The target is an AtpZ/AtpI family protein from Shewanella: MSANEQVELAAVKRSMVMTQVVGLPGTIMIGFGIYGLWGYGRELHSFLADPINCYGLLAVGGLIALWESIKIIKLAKRRKQLEDQLAK

The starting design is an 89-residue minibinder: SPAAEAIERFLRTLERIERDPELSPREAAREAVRAYFATAEVVFEEVFEAAEEGEGEEEEEEEIEEAVFALHVLVFLLPLVLFLRRLRQ

Predicted structure:
């Protein structure tokens, strides 16, 4: 039966959590970039006072978030395949 | 769970920061960010402890996943709360 599939399912679930952990810095960069572009970034840090730096945060954070989104979609599809196979 | 409790404490801290008129805008921003990363540290400690224990209980794994997702959402709450505070001040 499906001992290998149960092991793989557990590994996929752990990978989904870890992908979100690794991707969180990207989301944080997006959040701070938005805050800086609202004009109040100087209160937090002088780096955020410069709009060019805020756009850089959005660009890099956006790329990381895109990578995270793609990987999460692939892992979720694999998770569902395994869950469907184990339900049989 | 420690992660869920940390998130609840963070939300209460944000509410306090939003309402405290004696904090300067700079102090409010720095305190809010400090609270966020302190919360993230608690969540990550629980994530890594669960990974070390191997296969944990499914309920604990779901709570950890929900907490990590909440950190993604809560980072956007920071600028919102600080903006709303300015509207009150």
């Amino acid at each position: 039966m499906s001992a290998n599939e149960q092991v793989e399912l557990a590994a996929v679930k752990r990978s989904m959590v870890m992908t979100q952990v690794v991707g969180l810095p990207g989301t944080i960069m997006i959040g701070f970039g938005i805050y800086g572009l609202w004009g109040y970034g100087r209160e937090l840090h002088s780096f955020l006072a410069d709009p060019i730096n805020c756009y850089g945060l959005l660009a890099v954070g956006g790329l990381i978030a895109l990578w995270e989104s793609i990987k999460i979609i692939k892992l979720a599809k694999r998770r569902k395949q395994l869950e469907d196979q184990l339900a049989k | 769970s420690p992660a869920a409790e940390a998130i609840e404490r963070f939300l209460r801290t944000l509410e306090r920061i939003e309402r405290d008129p004696e904090l300067s805008p700079r102090e409010a921003a720095r305190e809010a960010v400090r609270a966020y990363f302190a919360t993230a540290e608690v969540v990550f400690e629980e994530v890594f402890e669960a990974a070390e224990e191997g296969e944990g209980e499914e309920e604990e794994e779901e709570e950890i996943e929900e907490a990590v997702f909440a950190l993604h959402v809560l980072v956007f709450l920071l600028p919102l709360v600080l903006f709303l505070r300015r509207l009150r001040q």

The site is a largely hydrophobic helical surface running from target Val17 and Val21, past Leu24, Thr27 and Ile28, to the aromatic residues Phe32, Tyr35, Trp38 and Tyr40. Charges flank it, with target Lys13 and Arg14 at one end and Glu43 at the other. The starting design, which is the first running best, lays its second and third helices along this surface. All structures and outcomes here are computed predictions, and none has been checked by experiment.

## Variant 1: P25R, E55L, L71V

Binder Pro25 rests against target Glu43, loop residue Glu55 grazes target Ala10 and Arg14, and Leu71 meets target Leu24. With all three replaced, predicted affinity is far lower. No reliable pose emerges. The shorter valine may lose reach to target Leu24, although its effect is not isolated.

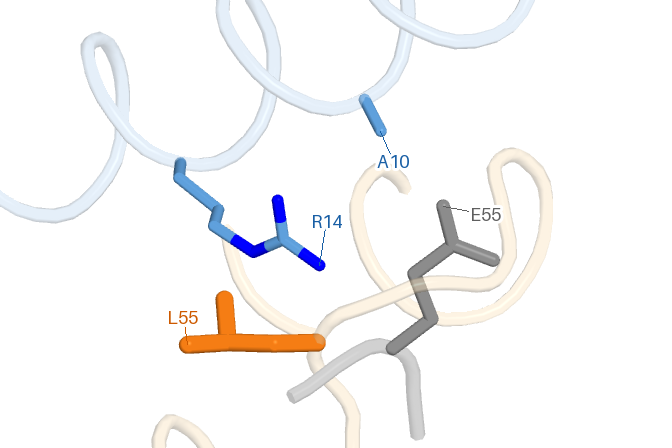
E55L near target Ala10 and Arg14, overlaid on the earlier pose, with the old side chain gray, the new one orange and target residues blue. In every panel, a dashed line is a polar contact in that particular model; the text counts only contacts that most of the models share.

## Variant 2: E55R, E58D, H72T, P79L

Besides the loop's Glu55, this variant changes binder Glu58, salt-bridged to target Lys13; Pro79, against target Tyr35 and Trp38; and His72, which hydrogen-bonds to target Glu68 and the Gln20 backbone. It is expected to be a much weaker binder. The complex cannot be modelled with confidence, perhaps partly because threonine is too short to reproduce the histidine's hydrogen bonds.

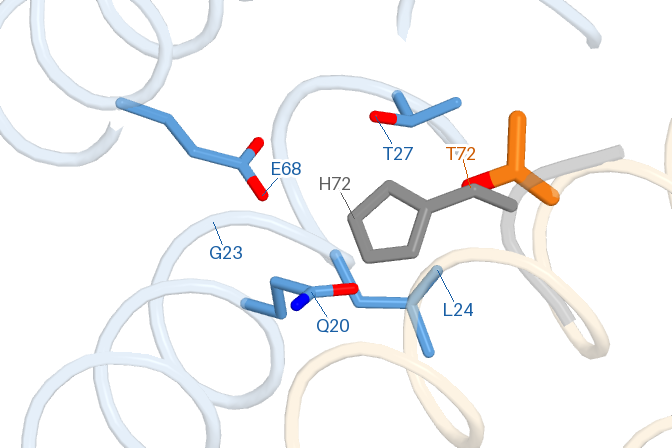
H72T, overlaid on the earlier pose, with target Gln20, Leu24, Thr27 and Glu68.

## Variant 3: P25H, V33M, V47I

In the binder's second helix, Pro25 contacts target Glu43, Val33 sits against target Phe32 and Leu44, and Val47 brushes target Val17, Met18 and Val21. The replacements lower predicted affinity sharply and leave the pose uncertain. A long methionine may fit poorly where valine sat, but either other change could be responsible.

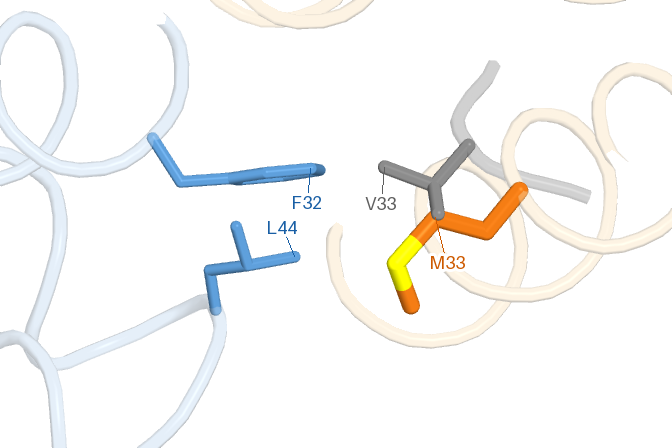
V33M beside target Phe32 and Leu44.

## Variant 4: E58L, E65D, L82F

Along the third helix, binder Glu58 pairs with target Lys13, Glu65 lies on target Val17, and Leu82 meets target Tyr35. A much weaker binder is predicted, with no dependable placement. Leucine at position 58 cannot form the salt bridge, which plausibly contributes.

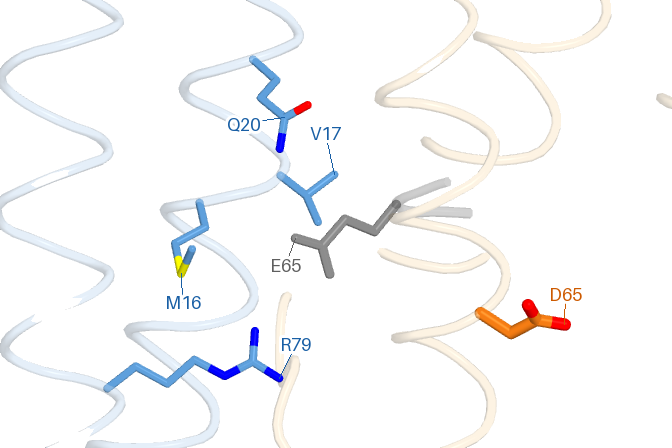
E65D, overlaid on the earlier pose, with target Met16, Val17, Gln20 and Arg79.

## Variant 5: R26D, V33I, F48M, L71S

Binder Arg26 only skims target Arg42 and Glu43, whereas Val33 covers target Phe32 and Leu44, Phe48 covers target Met18, and Leu71 covers target Leu24. Predicted affinity falls far below that of the running best, and the pose is unresolved. One likely cost is putting a small, polar serine against a hydrophobic surface.

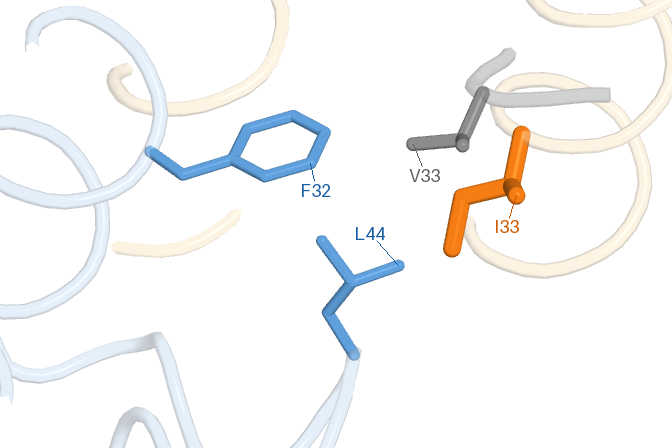
V33I, overlaid on the earlier pose, with target Phe32 and Leu44.

## Variant 6: A51E

Binder Ala51, late in the second helix, makes marginal contact with target Met18. With glutamate there, the design is expected to be a far weaker binder. It has no reliable pose, and so slight an original contact does not explain the loss.

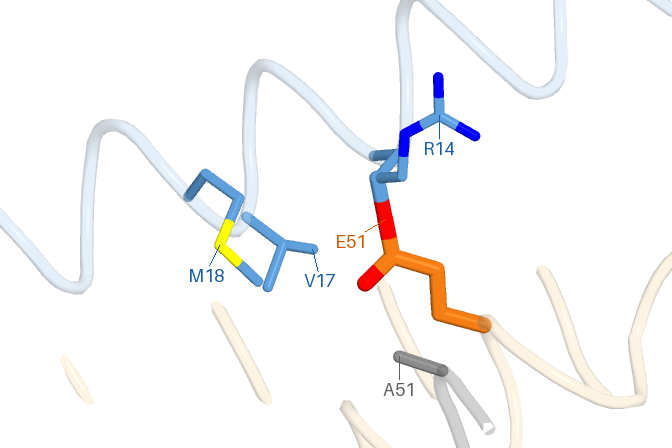
A51E beside target Arg14, Val17 and Met18.

## Variant 7: R30I

Binder Arg30 lightly touches target Glu43 and Leu44. Isoleucine in its place gives much lower predicted affinity. No contacts can be assigned confidently, but the loss of a positive charge near target Glu43 may matter.

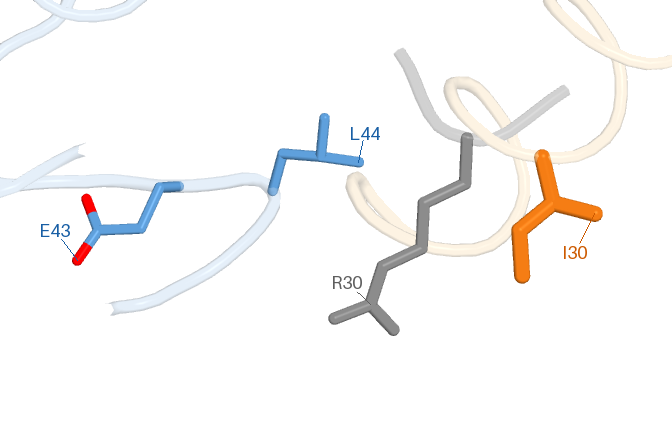
R30I beside target Glu43 and Leu44.

## Variant 8: F37I, F44W, L78A

Binder Phe37 lies over target Ile28 and Phe32, Phe44 lies over target Val21 and Leu24, and Leu78 grazes target Phe32. This variant is expected to bind far more weakly, and its placement is uncertain. Shrinking one aromatic side chain while enlarging another may spoil the hydrophobic fit.

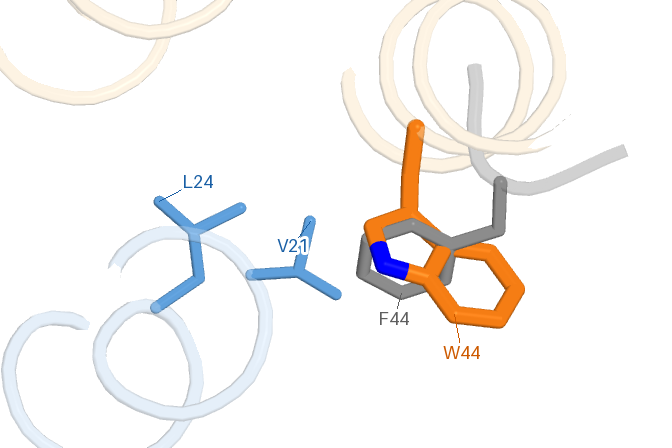
F44W beside target Val21 and Leu24.

## Variant 9: V75A

Binder Val75 sits mid-interface, against target Thr27 and Ile28. With alanine, predicted affinity is far higher, and this variant becomes the running best.

Ala75 keeps both partners, while contacts shift elsewhere. Binder Ala29 now meets target Leu44, Arg30 hydrogen-bonds to the backbone of target Glu43, and Val47 settles on target Val17. Binder Pro25 leaves target Glu43, and Phe76 leaves target Gly31 and Ile34. The smaller side chain, which also favors helix formation more than valine does, probably lets the helices seat better along the target.

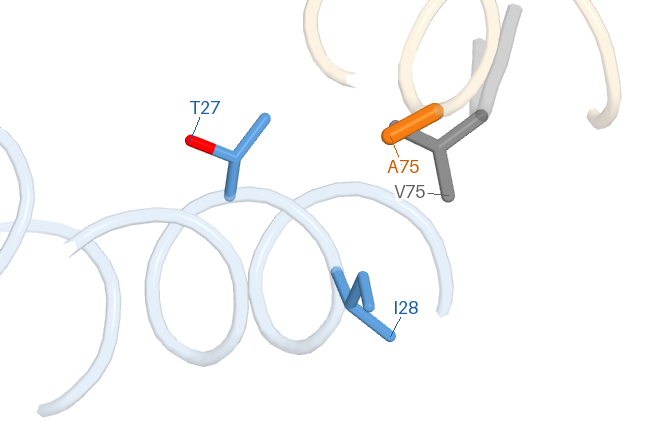
V75A beside target Thr27 and Ile28.

## Variant 10: L87R

In the running best, now carrying V75A, binder Leu87 has no persistent target contact. Arginine leaves predicted affinity about the same and is not kept. It only brushes target Tyr40, suggesting a position peripheral to the interface.

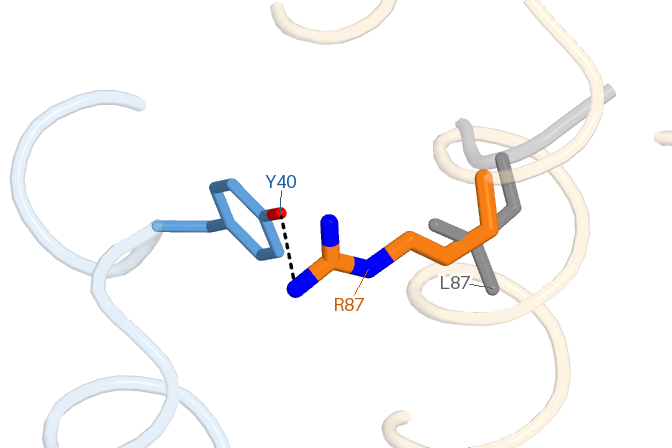
L87R beside target Tyr40.

## Variant 11: A51E

This replacement returns on the V75A background, where binder Ala51 lacks a steady target partner. The variant is expected to bind about as well as the running best, which stays in place. Glu51 grazes target Arg14 and Met18. The contrast with variant 6 suggests that the reseated interface tolerates a change that the original could not.

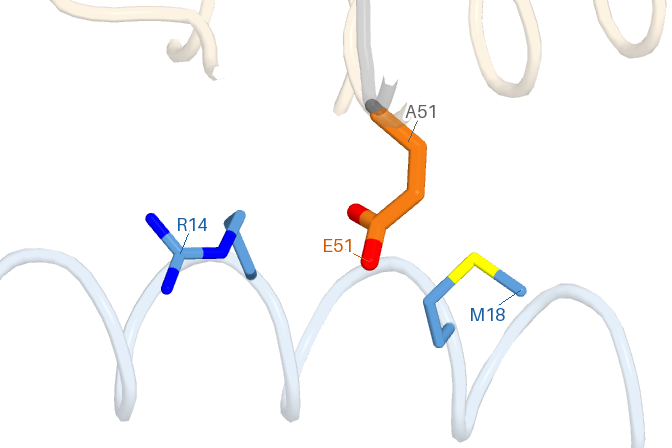
A51E beside target Arg14 and Met18.

## Variant 12: L11I, L78I, F83I

Binder Leu11 and Leu78 make no lasting target contact, while Phe83 rests on target Trp38 and Tyr40. Predicted affinity is much lower, and no trustworthy pose results. Isoleucine branches close to the backbone and might disturb the binder's own helices, but the contacts do not identify a cause.

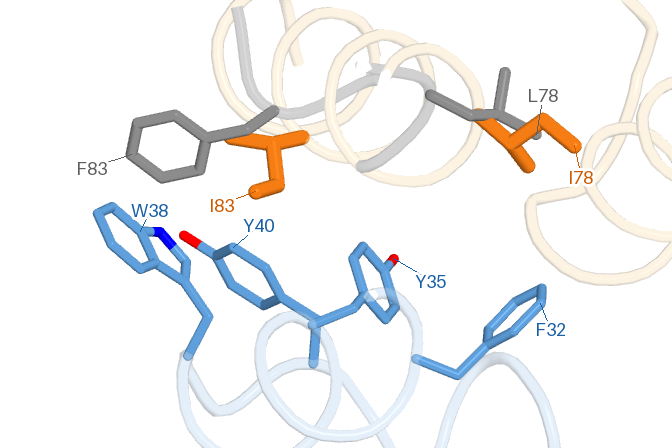
F83I and L78I with target Phe32, Tyr35, Trp38 and Tyr40.

## Variant 13: G54N, V68I, P79L, F83M

Binder Gly54 skims target Arg14, and Val68 meets target Gln20 and Val21. Further along, Pro79 lies against target Gly31 and Tyr35, and Phe83 against target Trp38 and Tyr40. The result is expected to be a far weaker binder. Its pose is unresolved; added bulk at positions 68 and 79 may hold the helix away from the target.

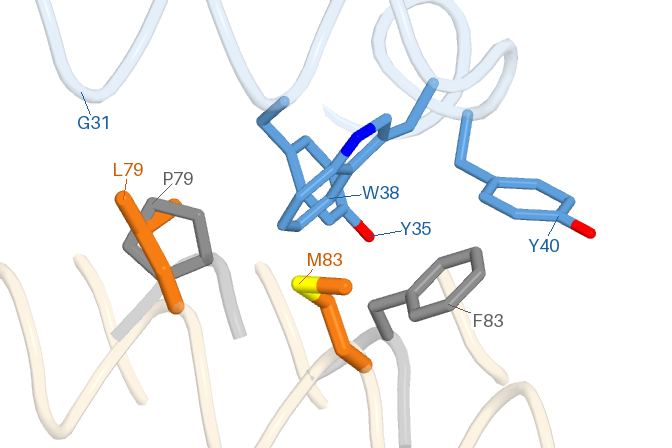
P79L and F83M, overlaid on the earlier pose, with target Gly31, Tyr35, Trp38 and Tyr40.

## Variant 14: E65Q

Binder Glu65 lies on target Val17 and forms a salt bridge with target Arg79. Predicted affinity is essentially unchanged with glutamine, so the running best stands. Gln65 keeps the packing but loses the salt bridge, which therefore seems dispensable.

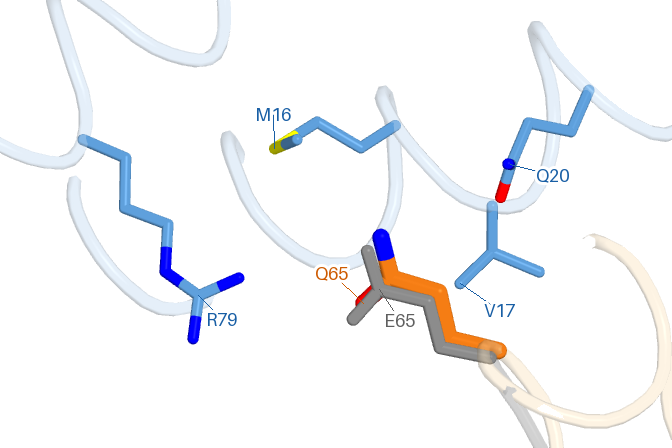
E65Q with target Met16, Val17, Gln20 and Arg79.

## Variant 15: A51E, E61I, F83I

Neither binder Ala51 nor Glu61 holds a steady target contact, and Phe83 lies on target Trp38 and Tyr40. This variant is expected to be a stronger binder, and all three replacements join V75A in the running best.

Ile83 retains both aromatic partners and adds target Tyr35. Binder Glu51 brushes target Arg14 and Met18, and Ile61 brushes target Val17. Elsewhere, binder Glu62 gains a salt bridge to target Lys13, and Glu65 a hydrogen bond to target Gln20. The gain may come from both ends of the site and cannot be assigned to one replacement. F83I also appeared in variant 12, so that loss probably involved its companions.

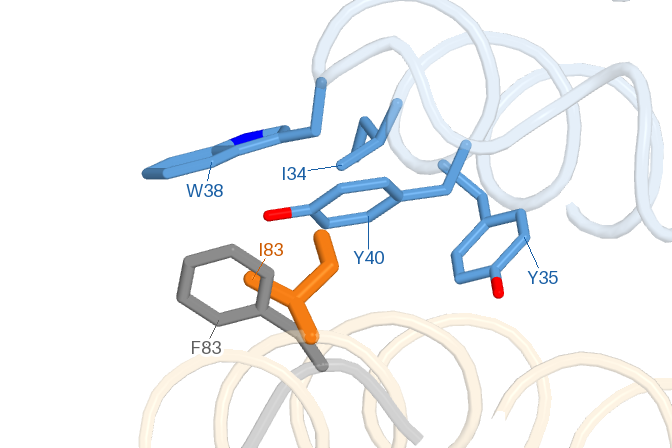
F83I with target Ile34, Tyr35, Trp38 and Tyr40.

## Variant 16: E18D, A40V, F76L, L78I

Binder Phe76 contacts target Thr27 and Ile30, whereas binder Glu18, Ala40 and Leu78 have no consistent partner on the target. Predicted affinity is higher, and all four replacements are carried forward.

Binder Val40 now reaches target Leu24, Leu76 preserves the phenylalanine's contacts, and Asp18 and Ile78 still lack steady ones. The added hydrophobic packing at position 40 is a plausible reason, although no variant isolates it.

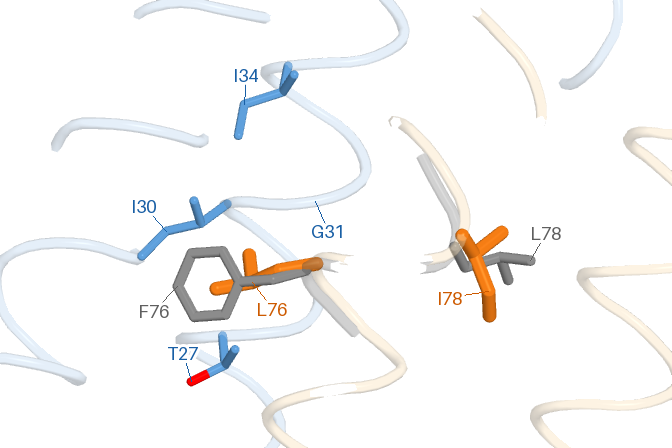
F76L and L78I with target Thr27, Ile30, Gly31 and Ile34.

## The final design and the target's preferences

The best design overall is variant 16: SPAAEAIERFLRTLERIDRDPELSPREAAREAVRAYFATVEVVFEEVFEAEEEGEGEEEEIEEIEEAVFALHVLALLIPLVLILRRLRQ

It carries E18D, A40V, A51E, E61I, V75A, F76L, L78I and F83I, and its predicted affinity is far higher than that of the start. In its confidently modelled interface, binder Glu51 forms a salt bridge with target Arg14, and Ile61 rests against target Lys13.

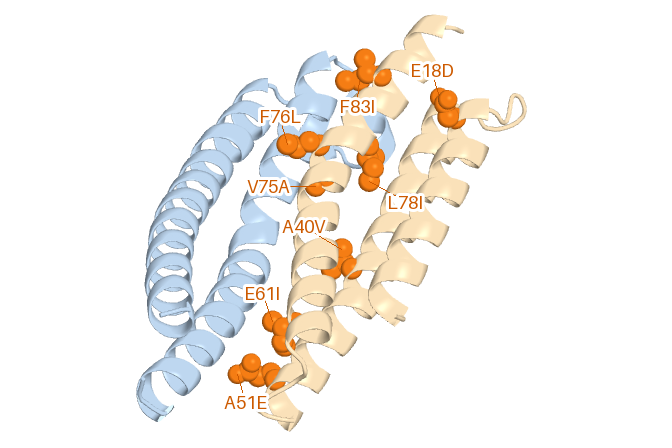
The final complex, with the target pale blue, the binder pale orange and side chains that differ from the start as orange spheres.

The predictions favor a closely fitting hydrophobic face with a small residue at its center. Alanine at binder position 75, opposite target Thr27 and Ile28, is the only replacement shown to help alone. Around it, binder Val33, Phe37, Val40, Phe44, Val68 and Leu71 cover the target's nonpolar surface, and His72 hydrogen-bonds to target Glu68. Compact Pro79 faces target Gly31, while aliphatic side chains can serve at binder positions 76 and 83. At the ends, the favored design matches charges, with binder Glu51 and Glu58 opposite target Arg14 and Lys13, and binder Arg30 and Arg86 near target Glu43.

The predictions disfavor isoleucine in place of binder Arg30, at least in the starting design. They also disfavor combinations that shorten Leu71 or His72, replace Glu58, or add bulk at positions 33, 44, 68 or 79. Those warnings remain tentative because the replacements came in groups and, as A51E shows, the same change can fare differently on a different background.